# Designing a nanobody against a cysteine desulfurase

Target, a cysteine desulfurase from Carnobacteriaceae (possibly one domain of it): MKSNTQSLPGGTTRYGISDQAVRYTLRDNAFSVTKNGNFQYERHLSKQLMDKRAPRLKISVSKDLTDLTISTVAPNGLKKIDLYKNDQRQDARIFAEQILDDLVANRVLEKVDP

Starting nanobody binder, with both chains numbered sequentially: QVQLQESGGGLVQAGGSLRLSCAASGSFNSLSIVGWYRQAPGKEREFVATIFGKDFTDYADSVKGRFTISRDNAKNTVYLQMNSLKPEDTAVYYCAVDPNFIPPVAESEVYWGQGTQVTVSS

The two are predicted to dock like this:
């Protein structure tokens, strides 16, 4: 099974879907199943509960576990943003990196060489 | 859906220690943000501490250095170790979980426990 590699927009670390991942791995790690059977993870990037003013991290995985998408968007979800371009986005950037590191630790994702 | 139950509150002398526990029924994982909040009589609920993952933590300035949040994902439990307690720490302490992983673009909901009373006598 082959998957694309992705990075956070503006980032240099690349991620792929772990070769150990199966469908329940995704569901056990906060992914929901969409109507088309794909997997989706999305959250605001703030440690403050209910902080809807923070940027969002979006991660999608195809149902056959071959296609990975990672994006970061404005709080309203409409505009793509670069967490690395603005120091005022540093907290959101650190949190997004922590989320991805946890997904790697849980065998959902893996870090890959460029 | 997550249900939360706090425990470990009680009456303690100033300078003493308590450890609060928050046990979750239903599943949550390391990707949830768990926090402690408190509310004293006549005041607004205020932030105390949050944790994401194993050790990605944040604390209110008033408790930094005295309180420590930790979690045990195998037991679905989060802890708040409270040391060097002061009378101004007297409040009902609430555990809260933000399981903000329900796509797409769904509004996240924070789950709150019923609270546990902490009373610090001088």

All structures and binding effects here are computed predictions, not measurements.

## Round 1: I33→L/V110→Y

Problem: With I33→L/V110→Y in the binder's CDR1 and CDR3, is binding tightened or loosened?

Solution: Tightened, by the prediction. Leucine keeps isoleucine's packing against target R43, K47 and L49 but leaves F95, while tyrosine keeps valine's contact with target M50 but leaves L49. These contacts do not explain the gain, and neither substitution can be credited alone. The pair becomes the reference, the design that each new variant is built on and compared with.

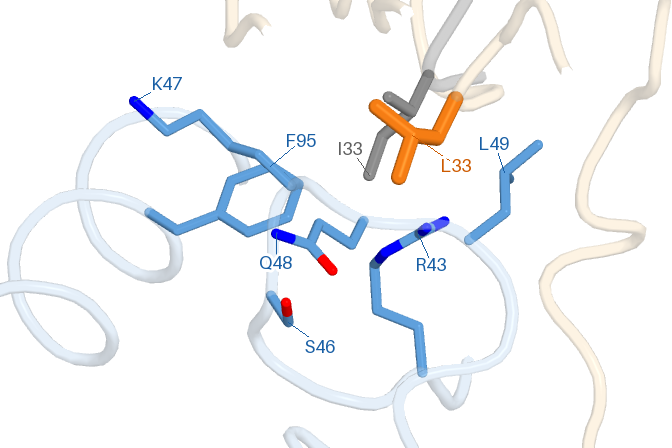
I33→L near target R43, K47, L49 and F95, with the old side chain gray, the new one orange and target residues blue. In every panel, a dashed line is a polar contact in that particular model; only those that persist from model to model count as bonds in the text.

## Round 2: L31→M

Problem: Does the L31→M variant in CDR1 enhance binding?

Solution: Yes, it enhances predicted binding. Like leucine, methionine touches target N29 and L103 and hydrogen-bonds to Y41 through its backbone. It gives up D102 but adds packing against A30, Y41 and I99. A longer, flexible nonpolar chain probably fits this largely hydrophobic patch better. M31 joins the reference.

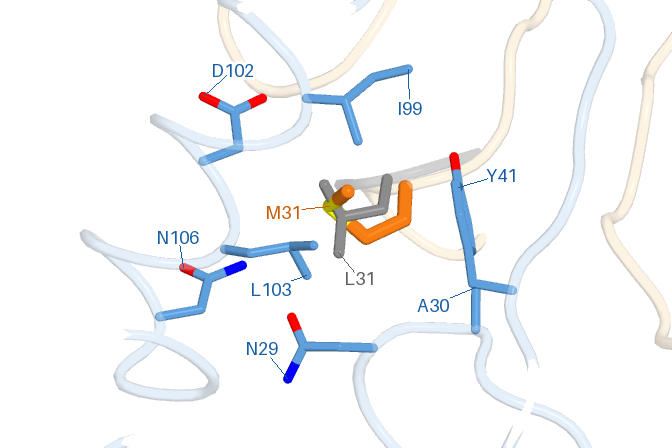
L31→M among target N29, A30, Y41, I99 and L103.

## Round 3: N100→P

Problem: What's the binding outcome of N100→P in CDR3?

Solution: A predicted improvement. Proline gives up asparagine's hydrogen bond to target R43, keeps its packing on Y41 and adds A30. Nearby, binder D98 gains hydrogen bonds with target R43 and M50, and binder F101 reaches target R56. Proline's ring restricts the backbone and may hold the loop in a shape that suits its neighbors. P100 is carried forward.

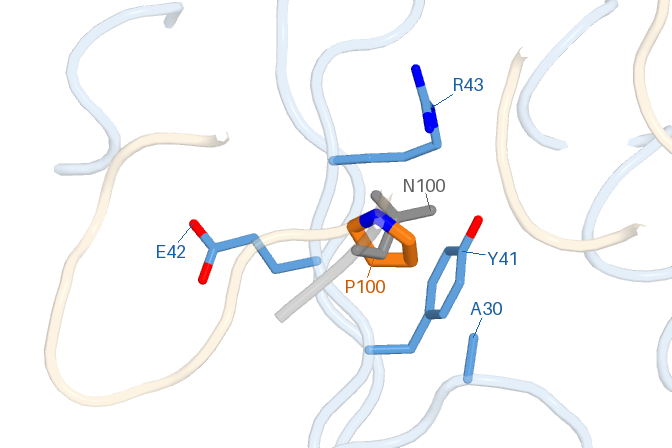
N100→P beside target A30, Y41 and R43.

## Round 4: N29→Y/T50→L/F52→W/E107→Q

Problem: With N29→Y/T50→L/F52→W/E107→Q, spread across the three CDRs, is binding tightened or loosened?

Solution: Greatly loosened, in the model. Leucine cannot make threonine's hydrogen bond to the target K47 backbone, glutamine loses the salt bridge to target K52, and Y29 finds no lasting partner. Tryptophan extends from target F95 and I99 to Q98 and D102, but binder M31 and T57 lose backbone hydrogen bonds. The lost polar pairings may matter, though the blame cannot be divided. The reference stands.

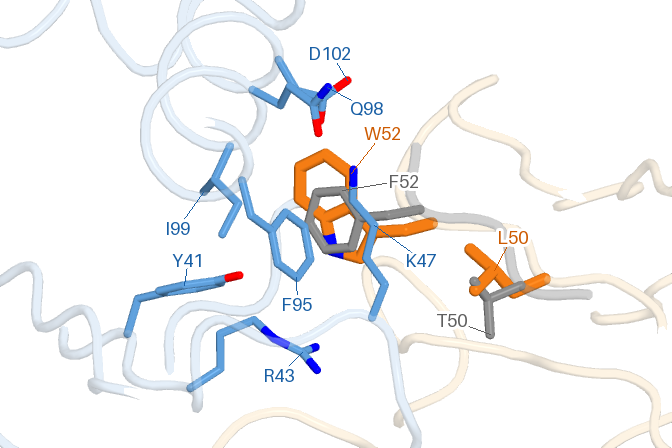
F52→W and T50→L with target K47, F95, Q98, I99 and D102.

## Round 5: V34→M

Problem: Does the V34→M variant in CDR1 enhance binding?

Solution: No, predicted binding is essentially unaltered. Valine only grazes target L49, and methionine makes no persistent contact. The position seems to contribute little directly, and V34 stays.

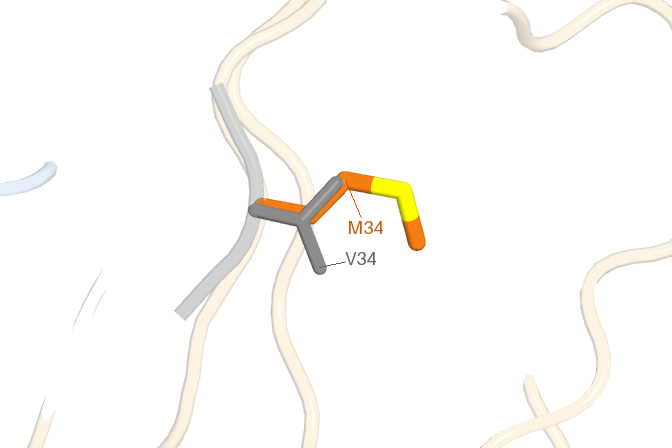
V34→M, with no target residue close enough to draw.

## Round 6: F101→M

Problem: What's the binding outcome of F101→M in CDR3?

Solution: No meaningful shift is predicted. Both residues form a backbone-to-backbone hydrogen bond with target E42 and lie against E42, H44 and R56, although methionine drops R43. A large nonpolar side chain seems sufficient on this strand surface, aromatic or not. The reference keeps F101.

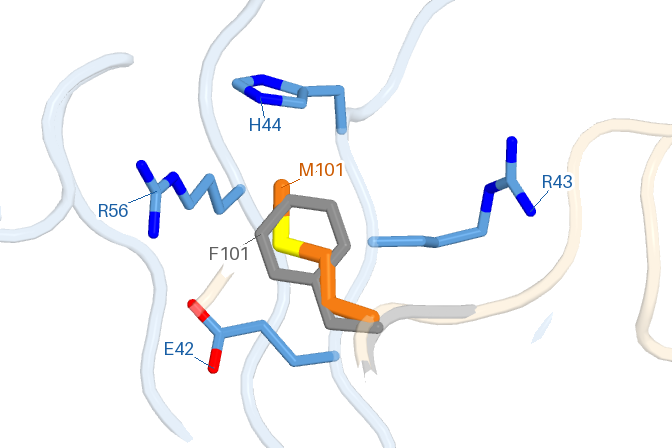
F101→M against target E42, R43, H44 and R56.

## Round 7: D98→F

Problem: With D98→F in CDR3, is binding tightened or loosened?

Solution: Loosened, by the look of the prediction. Phenylalanine retains the backbone hydrogen bond to target R43 and the packing on L49. It loses aspartate's salt bridge to R43 and its hydrogen bond to the M50 backbone. An uncharged ring is probably a poor replacement for the arginine's acidic partner. D98 stays.

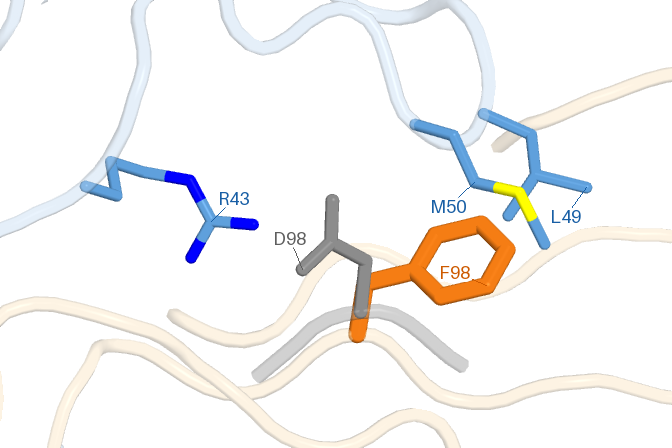
D98→F near target R43, L49 and M50.

## Round 8: L33→R

Problem: Does the L33→R variant in CDR1 enhance binding?

Solution: No, it sharply reduces predicted binding. Leucine rests on target K47 and L49. Arginine hydrogen-bonds to the target backbone at S46 and Q48 and touches L49 and F95, but brings its positive charge close to R43. Binder T57 also loses its backbone hydrogen bond to target K47. Repulsion and extra bulk likely outweigh the new bonds, and the reference keeps L33.

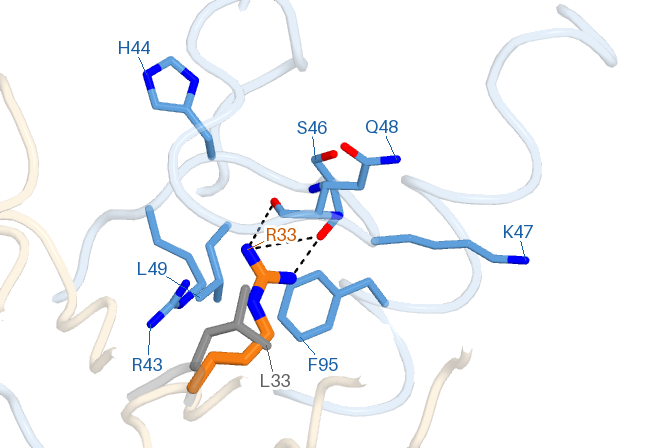
L33→R among target R43, S46, K47, Q48, L49 and F95.

## Round 9: S30→L/D98→Y

Problem: What's the binding outcome of S30→L/D98→Y in CDR1 and CDR3?

Solution: A predicted reduction. Serine only brushes target N106, and leucine has no stable contact. Tyrosine, like phenylalanine before it, still packs on target L49 but loses the R43 salt bridge and the hydrogen bond to M50. The parallel with round 7 points to the missing acid, although L30 may contribute. Neither substitution is kept.

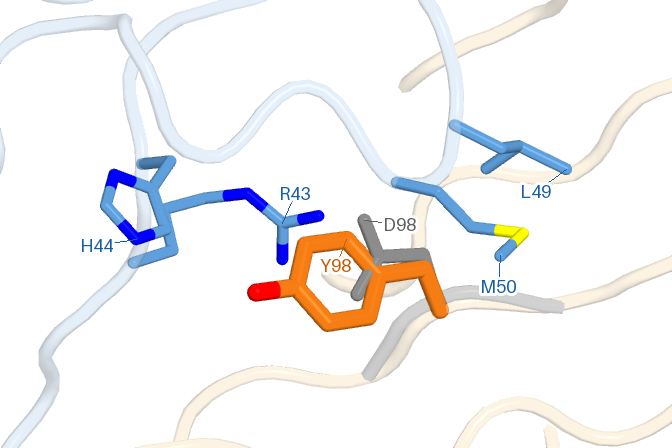
D98→Y near target R43, L49 and M50.

## Round 10: M31→D/D98→Y

Problem: With M31→D/D98→Y in CDR1 and CDR3, is binding tightened or loosened?

Solution: Greatly loosened, as modelled. Y98 again forfeits the salt bridge to target R43. Aspartate at 31 touches only target A30, losing methionine's packing on N29, Y41 and L103 and its backbone hydrogen bond to Y41. The fall is steeper than in round 9, suggesting that a short, charged residue suits this nonpolar patch poorly, though D31 is not tested alone. The reference is unchanged.

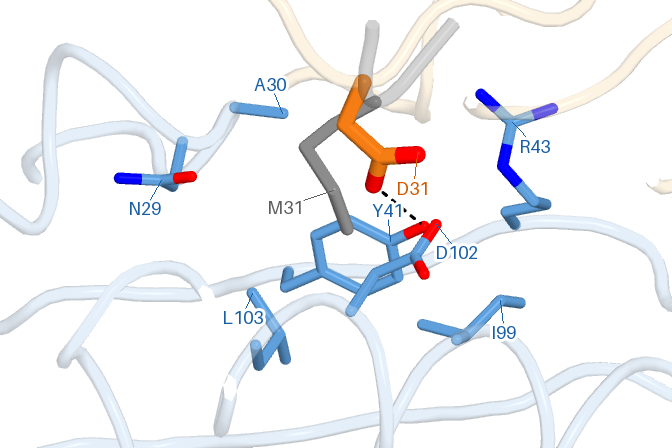
M31→D with target N29, A30, Y41 and L103.

## Round 11: F52→I

Problem: Does the F52→I variant in CDR2 enhance binding?

Solution: No, it reduces predicted binding. Phenylalanine lies against F95 and I99 on a target helix. Isoleucine keeps F95 but trades I99 for R43. The smaller, branched side chain probably covers this hydrophobic face less well than a phenyl ring. F52 stays.

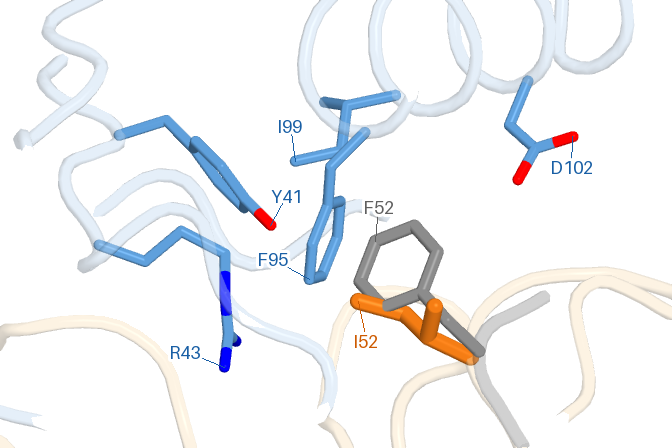
F52→I beside target R43, F95 and I99.

## Round 12: N29→S/S32→N/D98→E/A106→S

Problem: What's the binding outcome of N29→S/S32→N/D98→E/A106→S in CDR1 and CDR3?

Solution: A predicted improvement. S29 hydrogen-bonds to the backbone of target D28, which asparagine only grazed. E98 preserves the salt bridge and backbone hydrogen bond to target R43 and the packing on L49, but drops the bond to M50. N32 stays at the fringe, near target A30 and R43, and S106 loses alanine's backbone hydrogen bond to target R56.

No single substitution can claim the gain. Still, glutamate and both aromatics at 98 all lose the M50 bond, and only glutamate keeps the salt bridge, so charge looks like the more important feature. All four substitutions enter the reference.

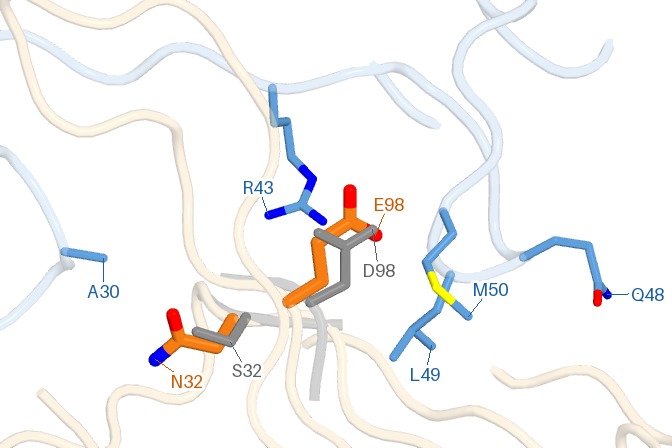
D98→E and S32→N with target A30, R43, L49 and M50.

## Round 13: K54→S

Problem: With K54→S in CDR2, is binding tightened or loosened?

Solution: Seemingly neither, in the prediction. Neither lysine nor serine settles against the target, so removing the charge likely costs and gains little. K54 stays.

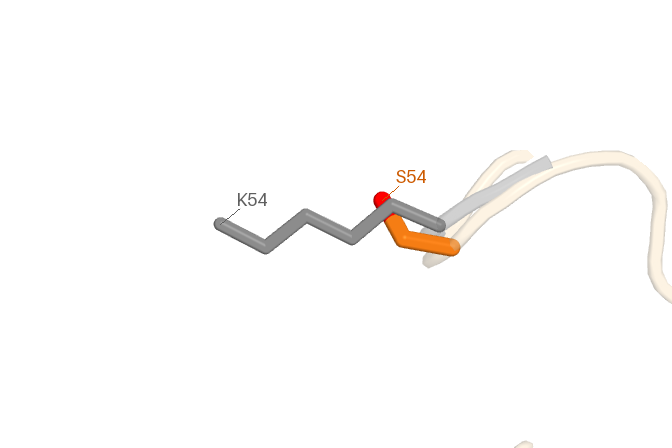
K54→S, with no target residue near enough to show.

## Round 14: E109→I

Problem: Does the E109→I variant in CDR3 enhance binding?

Solution: No, computed binding is about the same. Glutamate has no lasting target contact, and isoleucine finds none. Added hydrophobicity presumably helps only where there is a surface to cover. E109 stays.

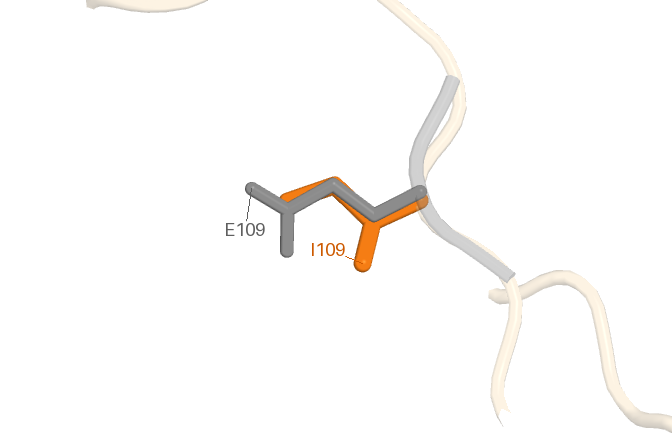
E109→I, with no target residue within drawing range.

## Round 15: E107→S

Problem: What's the binding outcome of E107→S in CDR3?

Solution: No meaningful shift is expected. E107 pairs with target K52 in earlier designs, but in this reference it has no persistent contact, and neither does serine. That salt bridge appears dispensable here. The reference keeps E107.

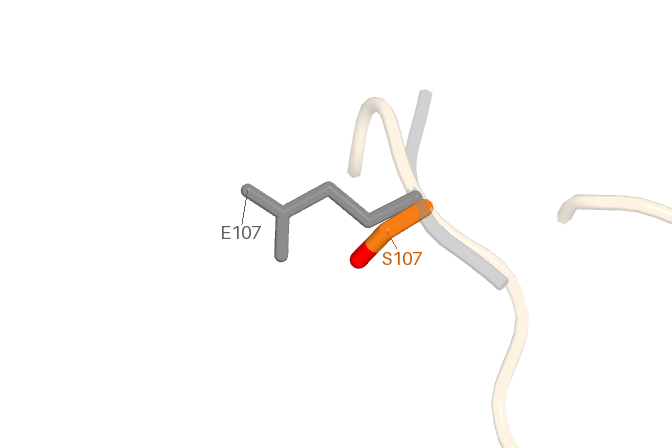
E107→S, with no target residue close enough to appear.

## Round 16: L33→F

Problem: With L33→F in CDR1, is binding tightened or loosened?

Solution: Greatly loosened, according to the model. Phenylalanine keeps target K47 and L49 and adds F95, while binder N32 and F52 gain contact with target D102. However, binder M31 loses its packing on target N29 and Y41 and its backbone hydrogen bond to Y41. The ring may be too bulky, pushing CDR1 out of place. With arginine also faring badly, size seems to matter here even without charge. L33 stays.

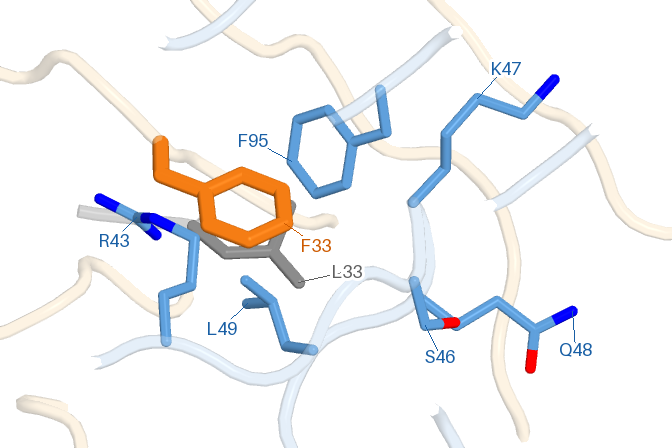
L33→F among target R43, K47, L49 and F95.

## Round 17: P100→I

Problem: Does the P100→I variant in CDR3 enhance binding?

Solution: No, it reduces predicted binding. Isoleucine keeps target Y41 and exchanges A30 for E42 and R43, but binder E98 and F101 lose their backbone hydrogen bonds to target R43 and E42. Proline outperforms both asparagine and isoleucine, which supports a role in shaping the loop. P100 stays.

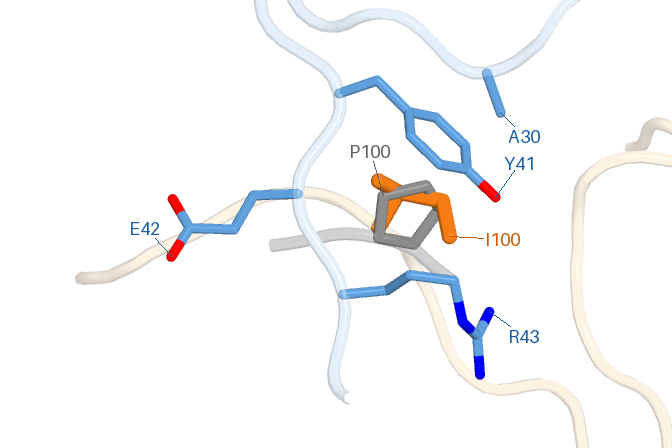
P100→I beside target A30, Y41, E42 and R43.

## The resulting design

The best design is the reference from round 12, carrying N29→S/L31→M/S32→N/I33→L/D98→E/N100→P/A106→S/V110→Y. It is predicted to bind far better than the starting nanobody, and its interface is modelled with confidence.

Final sequence: QVQLQESGGGLVQAGGSLRLSCAASGSFSSMNLVGWYRQAPGKEREFVATIFGKDFTDYADSVKGRFTISRDNAKNTVYLQMNSLKPEDTAVYYCAVEPPFIPPVSESEYYWGQGTQVTVSS

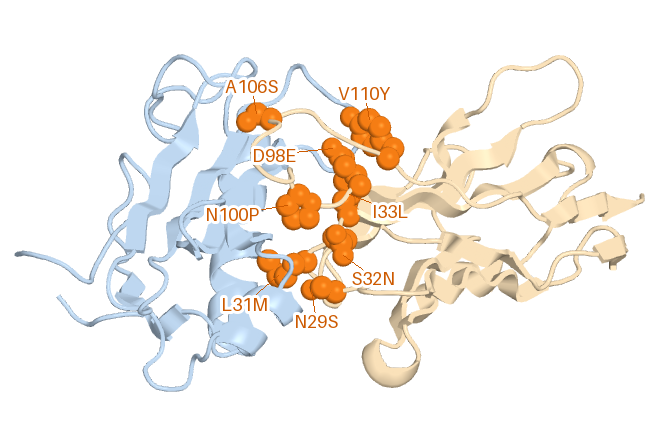
The whole final complex, with the target pale blue, the binder pale orange and side chains that differ from the start as orange spheres.

## What this target wants from a binder

Along the target's Y41–H44 strand, the predictions favor an acid at binder position 98 to pair with R43, proline at 100, and a large nonpolar residue, phenylalanine or methionine, at 101. Backbone hydrogen bonds from 98 and 101 appear worth protecting.

In CDR1 they favor methionine at 31, against target Y41 and L103, and a medium aliphatic residue such as leucine at 33, against target K47 and L49. In CDR2 they favor phenylalanine at 52, on target F95 and I99.

Other binder residues complete the modelled interface without being tested individually. F56 covers the target helix around F95, P103 rests on target S32, T34 and Q40, and S29 bonds to target D28. Y37, F47, T50, T57, D58, Y110 and W112 hold the target's K47–M50 loop through packing and hydrogen bonds.

The predictions disfavor arginine or phenylalanine at 33, aromatics in place of the acid at 98, isoleucine at 52 or 100, and probably aspartate at 31. The substitutions tried alone at 34, 54, 107 and 109 make little predicted difference. Above all, the predictions favor side chains that fit without disturbing their neighbors' backbone hydrogen bonds, even over ones that touch more of the target.